The site on this Slashvirus tail fiber protein posed a problem common to beta sheets: it mixed nonpolar side chains with exposed backbone groups and polar loops. A binder had to cover the oily patches while replacing the hydrogen bonds that the polar atoms would otherwise make with water. All structures and binding outcomes described here came from computational prediction, not measurement.

Target sequence: MTSYLYDDGNGLRTSARVEPTTGKPITDVSNMVKTKSGLWIPQTGTEDGAANVQVAGSDIMMPTHLQRQFTPQDKVATGISLTAGSTQTVFVADFDGFANFGVMSVPTTSHDYNLSVFCSPDGNTLVERNMKSGAGWGKSLTGASVGAFVMIQITNNSGAAATYDIWLRKFN

Starting design: MNFKELYKKQKEIKKQVKKEFLADDPNATDEELSRATSMAIQLAAEAGNTDISEPIKKAIEEVKKQRQ

Predicted complex (target, then binder):
């Protein structure tokens, strides 16, 4: 194995792959990609260290920092118990840059209740409320993210205590 | 009500419930962590105070009782 000594541009003499401060051999390898002109260049990346890639045989550019199309369906509240006639905020979410949301409420029994979703641009001002009301087992709401935050609220309109699970998904 | 403050408090409660519940019982399930978090958030909102320690402690104890 032959090392090649050259000037590294800082006035140091170095073998092709040694760490300049310690003099220890660098065993890292860099991925190289061949351009259309035949030139081999290092694979590019983002400031966060993600590799830029292109799907072979595609004319479309795919972003290398994948933008999420949706969050997983998230159970954001489990076993919330509300007394008869009571109202409670059960969860507050930010939108994380998603354009839309979906909320689902699942009580243990069918009864009269409201599922309400409020949006706020600044965390204080209520801009929009969506509500599903009436008797039922499960309820769901979808909507546009018209603000920075979403507040999910349940009102138990029945004469008995009830228990709820709440699910949230954010998507584009 | 301030959504931003609620959001921050909610995140703090979730983080602390996970830390304390797993420290007490390393085998706590995701369902138990979620239930304890939801209960702690509810208890903290009902008490109307800034101290989350007591709501978290009560929630973990109650979820452990529900195992029986």
């Amino acid at each position: 194995m032959t090392s090649y000594l050259y000037d590294d541009g800082n006035g140091l003499r170095t073998s092709a792959r040694v760490e300049p401060t310690t003099g220890k051999p660098i065993t890292d390898v860099s991925n190289m990609v061949k351009t259309k002109s035949g030139l081999w260049i290092p694979q590019t990346g983002t400031e966060d260290g993600a590799a830029n890639v292109q799907v072979a045989g595609s004319d479309i550019m795919m972003p290398t920092h994948l933008q999420r199309q949706f969050t997983p369906q998230d159970k954001v509240a489990t076993g919330i118990s509300l007394t008869a006639g009571s109202t409670q905020t059960v969860f507050v979410a930010d939108f994380d840059g998603f354009a839309n949301f979906g909320v689902m409420s699942v009580p243990t029994t069918s009864h009269d209740y409201n599922l309400s979703v409020f949006c706020s641009p600044d965390g204080n001002t209520l801009v929009e409320r969506n509500m599903k009301s009436g008797a039922g087992w499960g309820k769901s709401l979808t909507g546009a993210s018209v603000g920075a935050f979403v507040m999910i609220q349940i009102t138990n309109n029945s004469g008995a205590a009830a228990t709820y699970d709440i699910w949230l998904r954010k998507f584009n | 009500m301030n959504f931003k403050e609620l959001y921050k408090k909610q995140k703090e409660i979730k983080k602390q419930v996970k830390k304390e519940f797993l420290a007490d019982d390393p085998n706590a399930t995701d369902e138990e962590l979620s239930r304890a978090t939801s209960m702690a958030i509810q208890l903290a909102a009902e008490a109307g105070n800034t101290d989350i320690s007591e709501p978290i402690k009560k929630a973990i104890e109650e979820v452990k009782k529900q195992r029986q």

The design, a 68-residue minibinder with three helices, met the site with its first two. Below, residues numbered 75 or higher belong to the target, and the rest to the binder.

## Round 1: S38A, Q42N

In helix 2, Ser38 lay against Ala77, Thr78 and Ile80 and hydrogen-bonded to the Thr78 backbone, while Gln42 bonded to Gln88 and the Ser81 backbone. Replacing both was predicted to make the binder less potent than the starting design. No reliable pose emerged. Alanine lacks a hydroxyl and asparagine has a shorter reach, so either could have cost hydrogen bonds.

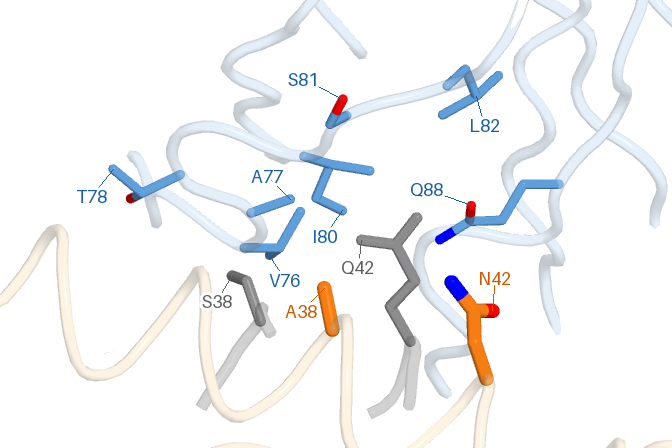
S38A and Q42N near Thr78, Ser81 and Gln88, with old side chains gray, new ones orange and target residues blue. Each close-up shows one of several predicted models, with close polar atoms joined by dashes; the discussion ignores those that don't recur across predictions.

## Round 2: N2F, S38P, Q42A, E46R

Ser38 and Gln42 were replaced again, along with Asn2, which hydrogen-bonded to Asn124, and Glu46, which had no lasting contact. Predicted affinity went down, and the binder's placement became uncertain. Proline may have distorted helix 2, but three hydrogen-bonding side chains vanished together.

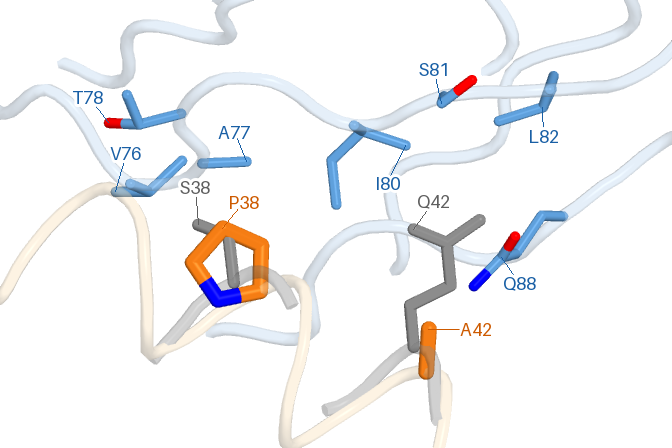
S38P and Q42A, overlaid on the earlier pose, near Thr78, Ile80 and Gln88.

## Round 3: M1E, E46G

Met1, at the binder's tip, only grazed Gly123 and Asn124, and Glu46 had no regular partner. Relative to the best design so far, the variant was modelled as an equivalent binder and was not kept. Neither new residue engaged the target, which probably explained the tolerance.

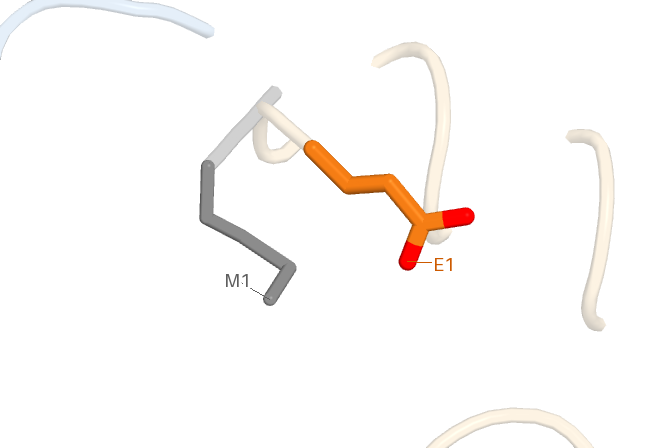
M1E, with no target residue near enough to be drawn.

## Round 4: K4R, Q42L

Lys4 in helix 1 rested on Phe149, and Gln42 bonded to Ser81 and Gln88. The prediction flagged a possible affinity gain, and the pair was carried forward. Arg4 stayed on Phe149, while Leu42 exchanged the hydrogen bonds for packing against Ile80 and Gln88. Leucine may have suited that partly nonpolar surface, though arginine's flat guanidinium group also pairs well with aromatic rings.

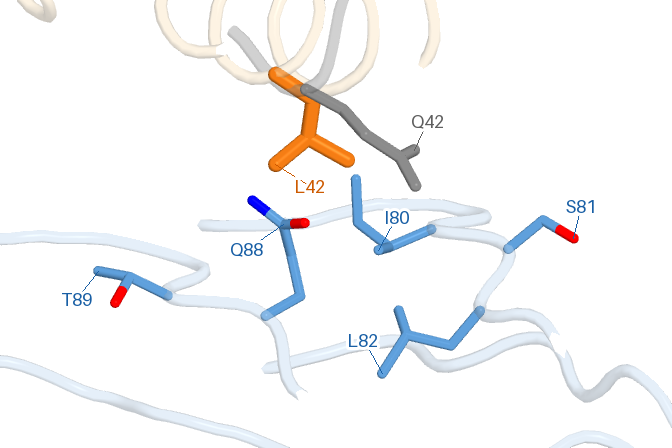
Q42L beside Ile80, Ser81 and Gln88.

## Round 5: F3L, K14E, M39A, N49T

Phe3 sat among Val92, Ser120, Gly123, Leu126, Phe149 and Met151, with a backbone hydrogen bond to Gly123. Met39 brushed Ile80, while Lys14 and Asn49 had no persistent contacts. With these replacements in place, predicted binding stayed level, and none was retained. Leu3 preserved all of phenylalanine's contacts, suggesting that this hydrophobic pocket did not require a ring.

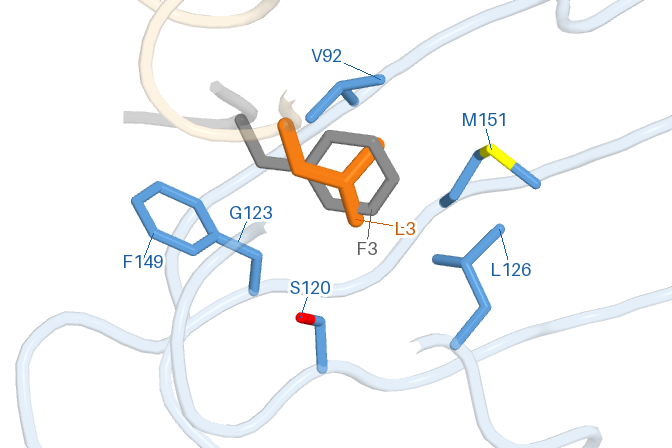
F3L among Val92, Leu126, Phe149 and Met151.

## Round 6: S34H, R35Q

Ser34 and Arg35 in helix 2 both leaned on Thr78, the serine also through a hydrogen bond. The replacements were expected to render the binder less potent. Gln35 still met Thr78, but His34 lost the bond and made only glancing contact. The imidazole may have been too bulky to stand in for a hydroxyl.

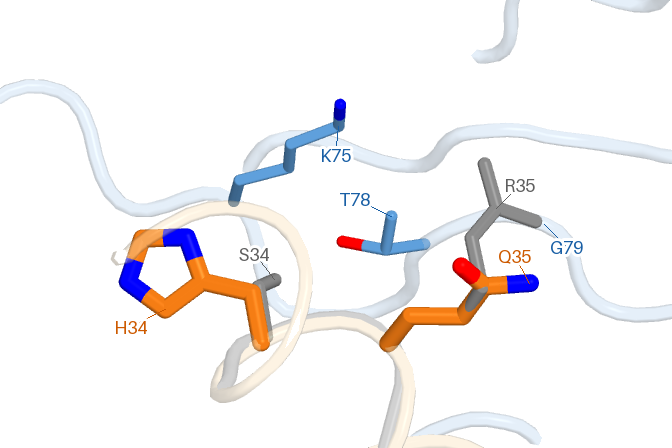
S34H and R35Q near Lys75, Thr78 and Gly79.

## Round 7: F3S, R4F, E31D, S38Q

Phe3 filled the pocket, Arg4 touched Phe149, Glu31 formed a salt bridge with Lys75, and Ser38 bonded to Thr78. Predicted affinity dropped sharply, leaving no dependable pose. Serine would have left the pocket largely empty and glutamine could have crowded Thr78, but the causes could not be separated.

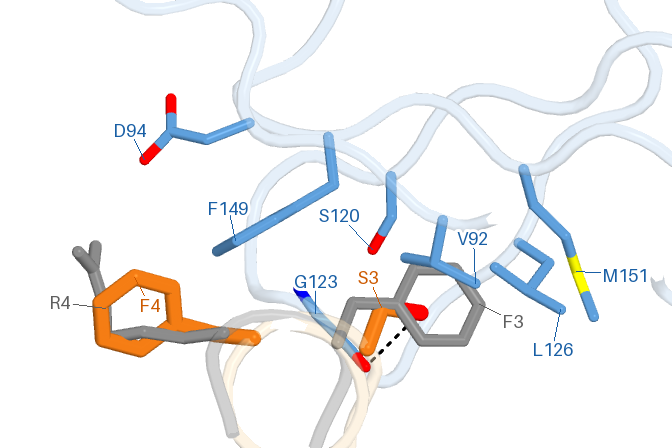
F3S and R4F near Val92, Leu126, Phe149 and Met151.

## Round 8: Y7F, I56V

Tyr7 in helix 1 contacted Phe91, Ala93 and Asp94 and hydrogen-bonded to Lys170. Ile56, in helix 3, lay off the interface. The pair made a poorer binder in the prediction. Phe7 lost the bond and settled against Val92, Ala93, Asp94 and Phe149, while Leu42 left Gln88. Either the missing hydroxyl or altered packing within the binder could have contributed.

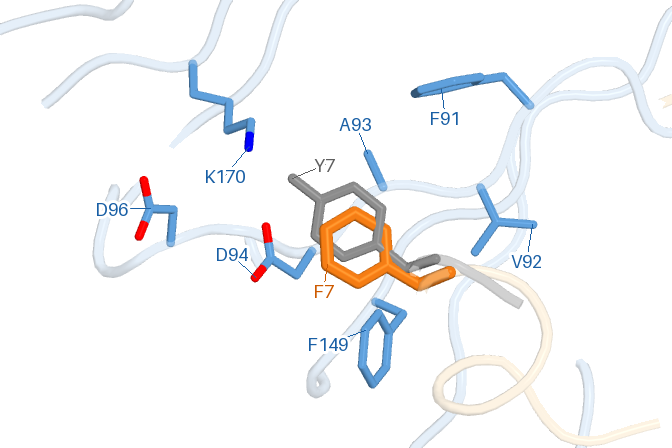
Y7F near Phe91, Asp94, Phe149 and Lys170.

## Round 9: S34D, L42D

Ser34 bonded to Thr78, and Leu42 covered Ile80 and Gln88. The calculation flagged a large affinity loss and found no convincing pose. Carboxylates are costly to strip of water, and neither position had a positively charged contact to compensate, a plausible reason for the drop.

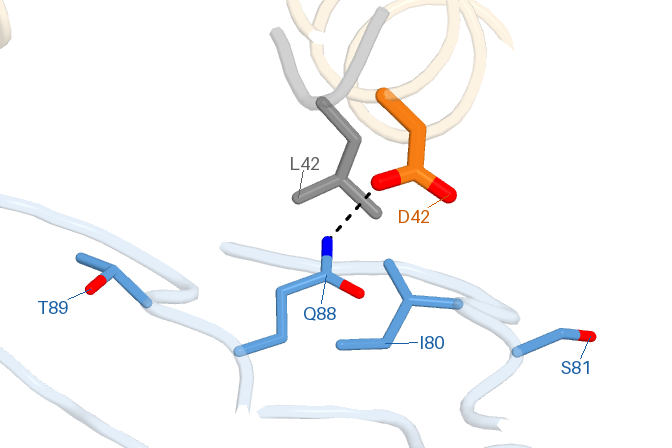
L42D near Ile80, Ser81 and Gln88.

## Round 10: L6W, Q10K

In helix 1, Leu6 touched Val92, while Gln10 lay over Phe91 and Val92 and bonded to the latter's backbone. With both replaced, predicted binding fell steeply, and the pose was unresolved. Tryptophan may have been too large, or lysine a poor substitute for a neutral amide beside nonpolar residues.

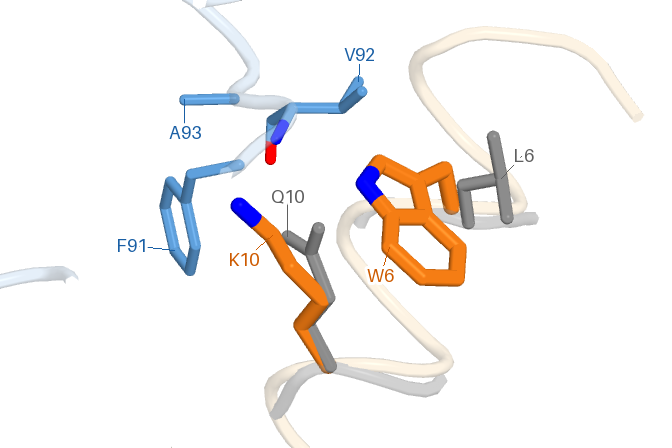
L6W and Q10K, overlaid on the earlier pose, beside Phe91, Val92 and Ala93.

## Round 11: M1L, R4L

Met1 had no stable contact, and Arg4 rested on Phe149. The two leucines were predicted to lower potency. Leu4 still reached Phe149, but Phe3 traded Val92 for Phe118 and Cys119, and Tyr7 left Phe91. Perhaps a long, positive side chain at position 4 seated helix 1 better, although the contacts did not settle this.

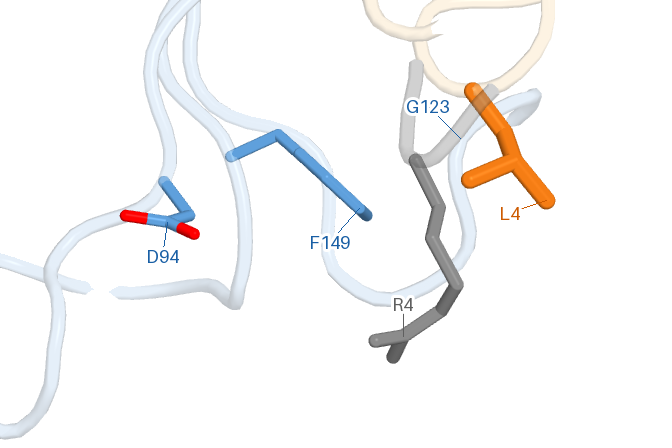
R4L near Asp94, Gly123 and Phe149.

## Round 12: F3W, I41K

Phe3 occupied the pocket, and Ile41 in helix 2 lay against Phe91. Predicted affinity went far down, and no trustworthy complex formed. Tryptophan may have overfilled the pocket, while lysine put a charge at a nonpolar contact. Either might have sufficed.

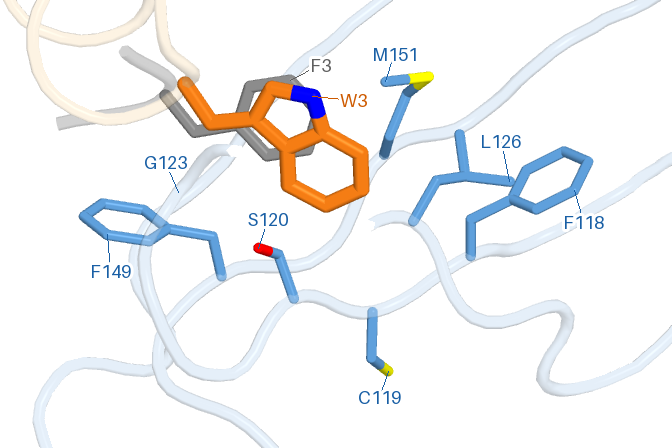
F3W among Phe118, Leu126, Phe149 and Met151.

## Round 13: F3L, Y7F, K9M, E46Q

Phe3 held the pocket and Tyr7 bonded to Lys170, whereas Lys9 and Glu46 had no consistent partners. Relative to the best design so far, the variant was predicted to bind better, and all four replacements were kept. Leu3 remained in the pocket, Phe7 met Val92, Ala93, Asp94 and Phe149, and Met9 stayed clear of the target. Gln46 gained a hydrogen bond to Gln88, one possible source of the improvement. Y7F had earlier accompanied a loss, so the tyrosine hydroxyl was apparently dispensable, at least in this combination.

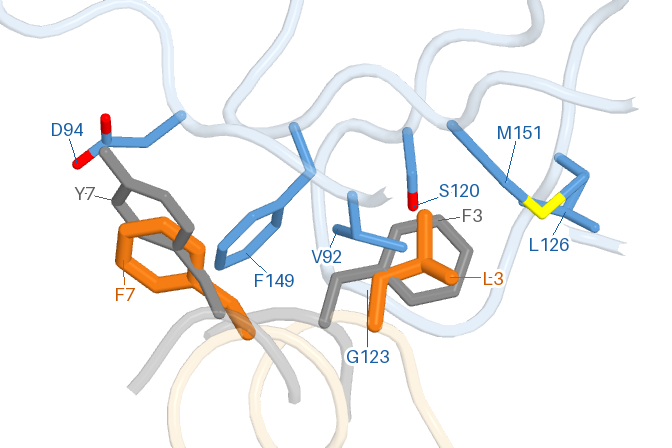
F3L and Y7F near Val92, Asp94, Leu126 and Phe149.

## Round 14: L6I, K8E

Leu6 touched Val92, while its helix 1 neighbour Lys8 did not engage the target. The model flagged a possible affinity gain, and both replacements were adopted. Ile6 kept Val92 and Glu8 found no partner, but Asn2 now contacted Gly123 and bonded to Asn124 and the Asp122 backbone. Ser38 lost Ile80. A subtle reseating of helix 1 may have favored the loop contacts.

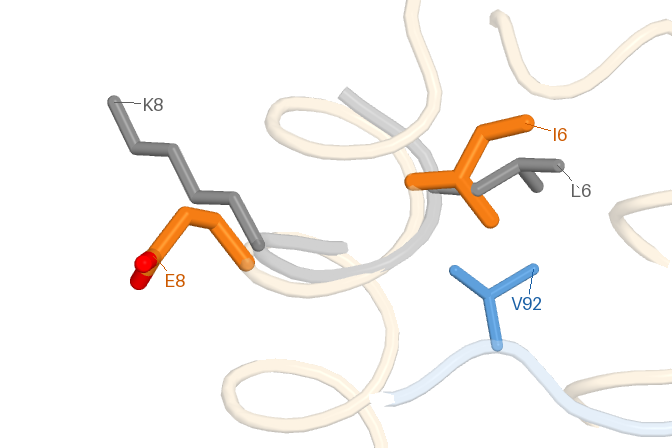
L6I and K8E, with target Val92.

## Round 15: L3F, R35E

Leu3 sat in the pocket, and Arg35 lay against Thr78. With these replacements in place, predicted binding fell. Phe3 added Cys119 and Ser120 to its contacts, Glu35 stayed on Thr78, and Glu31 regained its salt bridge, although Asn2 lost Asp122. The contacts offered no clear explanation. Since phenylalanine had been accommodated before, the charge reversal was a reasonable suspect.

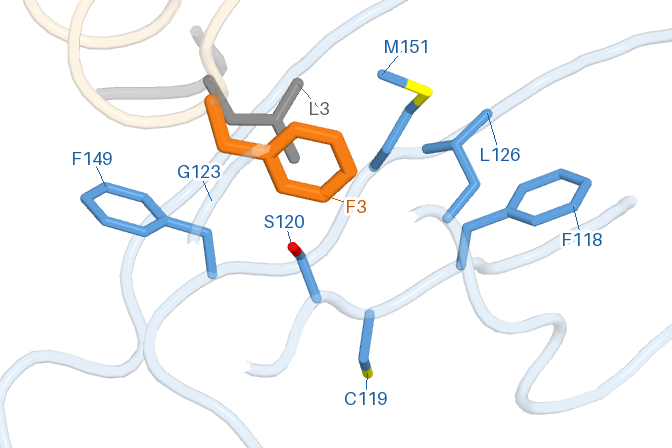
L3F among Cys119, Ser120, Leu126 and Phe149.

## Round 16: M1P, A45I

Met1 remained free of the target, and Ala45 in helix 2 scarcely reached Thr89. The pair was expected to render the binder more potent and was carried forward. Ile45 packed against Thr89 and Gln46 regained its bond to Gln88, though Ile41 left Phe91. Pro1 made no lasting contact, so the likelier explanation was that isoleucine closed a gap.

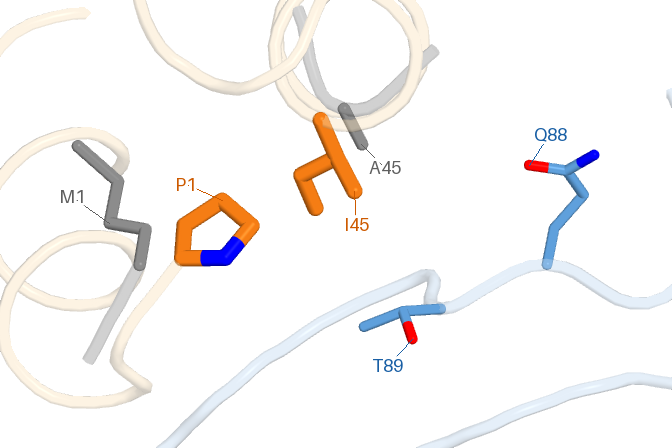
M1P and A45I, with target Gln88 and Thr89.

## Round 17: Q16E, E61A

Gln16 in helix 1 and Glu61 in helix 3 both lay outside the interface. Predicted affinity stayed the same, and the variant was set aside. The new residues likewise made no steady contact, presumably leaving recognition undisturbed.

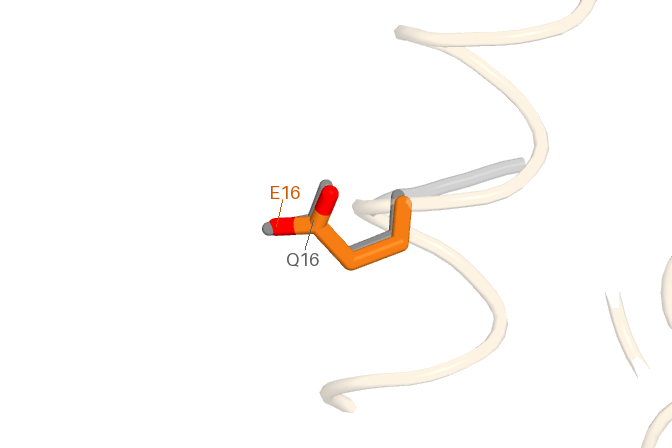
Q16E, with no target residue within drawing distance.

## What the site favored

The best design overall came from round 16, with a confidently modelled interface and far better predicted binding than the start. It carried M1P, F3L, K4R, L6I, Y7F, K8E, K9M, Q42L, A45I and E46Q.

Final design: PNLREIFEMQKEIKKQVKKEFLADDPNATDEELSRATSMAILLAIQAGNTDISEPIKKAIEEVKKQRQ

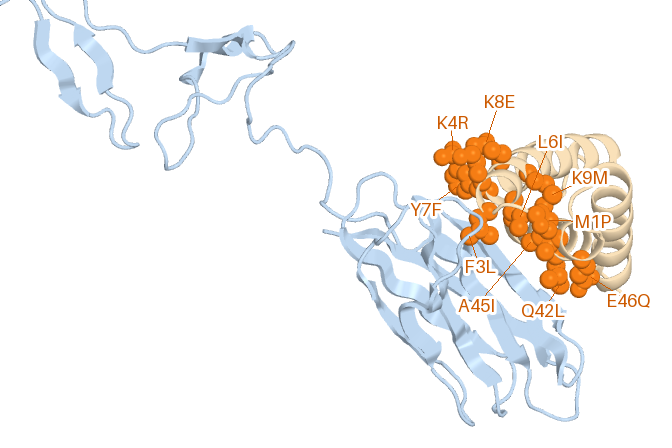
The final complex, with the target pale blue, the binder pale orange and side chains differing from the start as orange spheres.

At the start of the chain and along helix 1, the predictions favored Asn2 against the Gly123 loop, leucine or phenylalanine at position 3 in the pocket, and arginine at 4 on Phe149. A medium aliphatic residue at 6, an aromatic ring at 7 and the amide of Gln10 surrounded Val92.

Along helix 2, they favored small hydroxyl side chains at 34 and 38 and arginine at 35 around Thr78, followed by Leu42, Ile45 and Gln46 over Gln88 and Thr89.

Because replacements always came in groups, the warnings remained inferences. The predictions argued against serine or tryptophan at 3, tryptophan at 6, lysine at 10 or 41, carboxylates at 34, 35 or 42, and replacing either serine beside Thr78.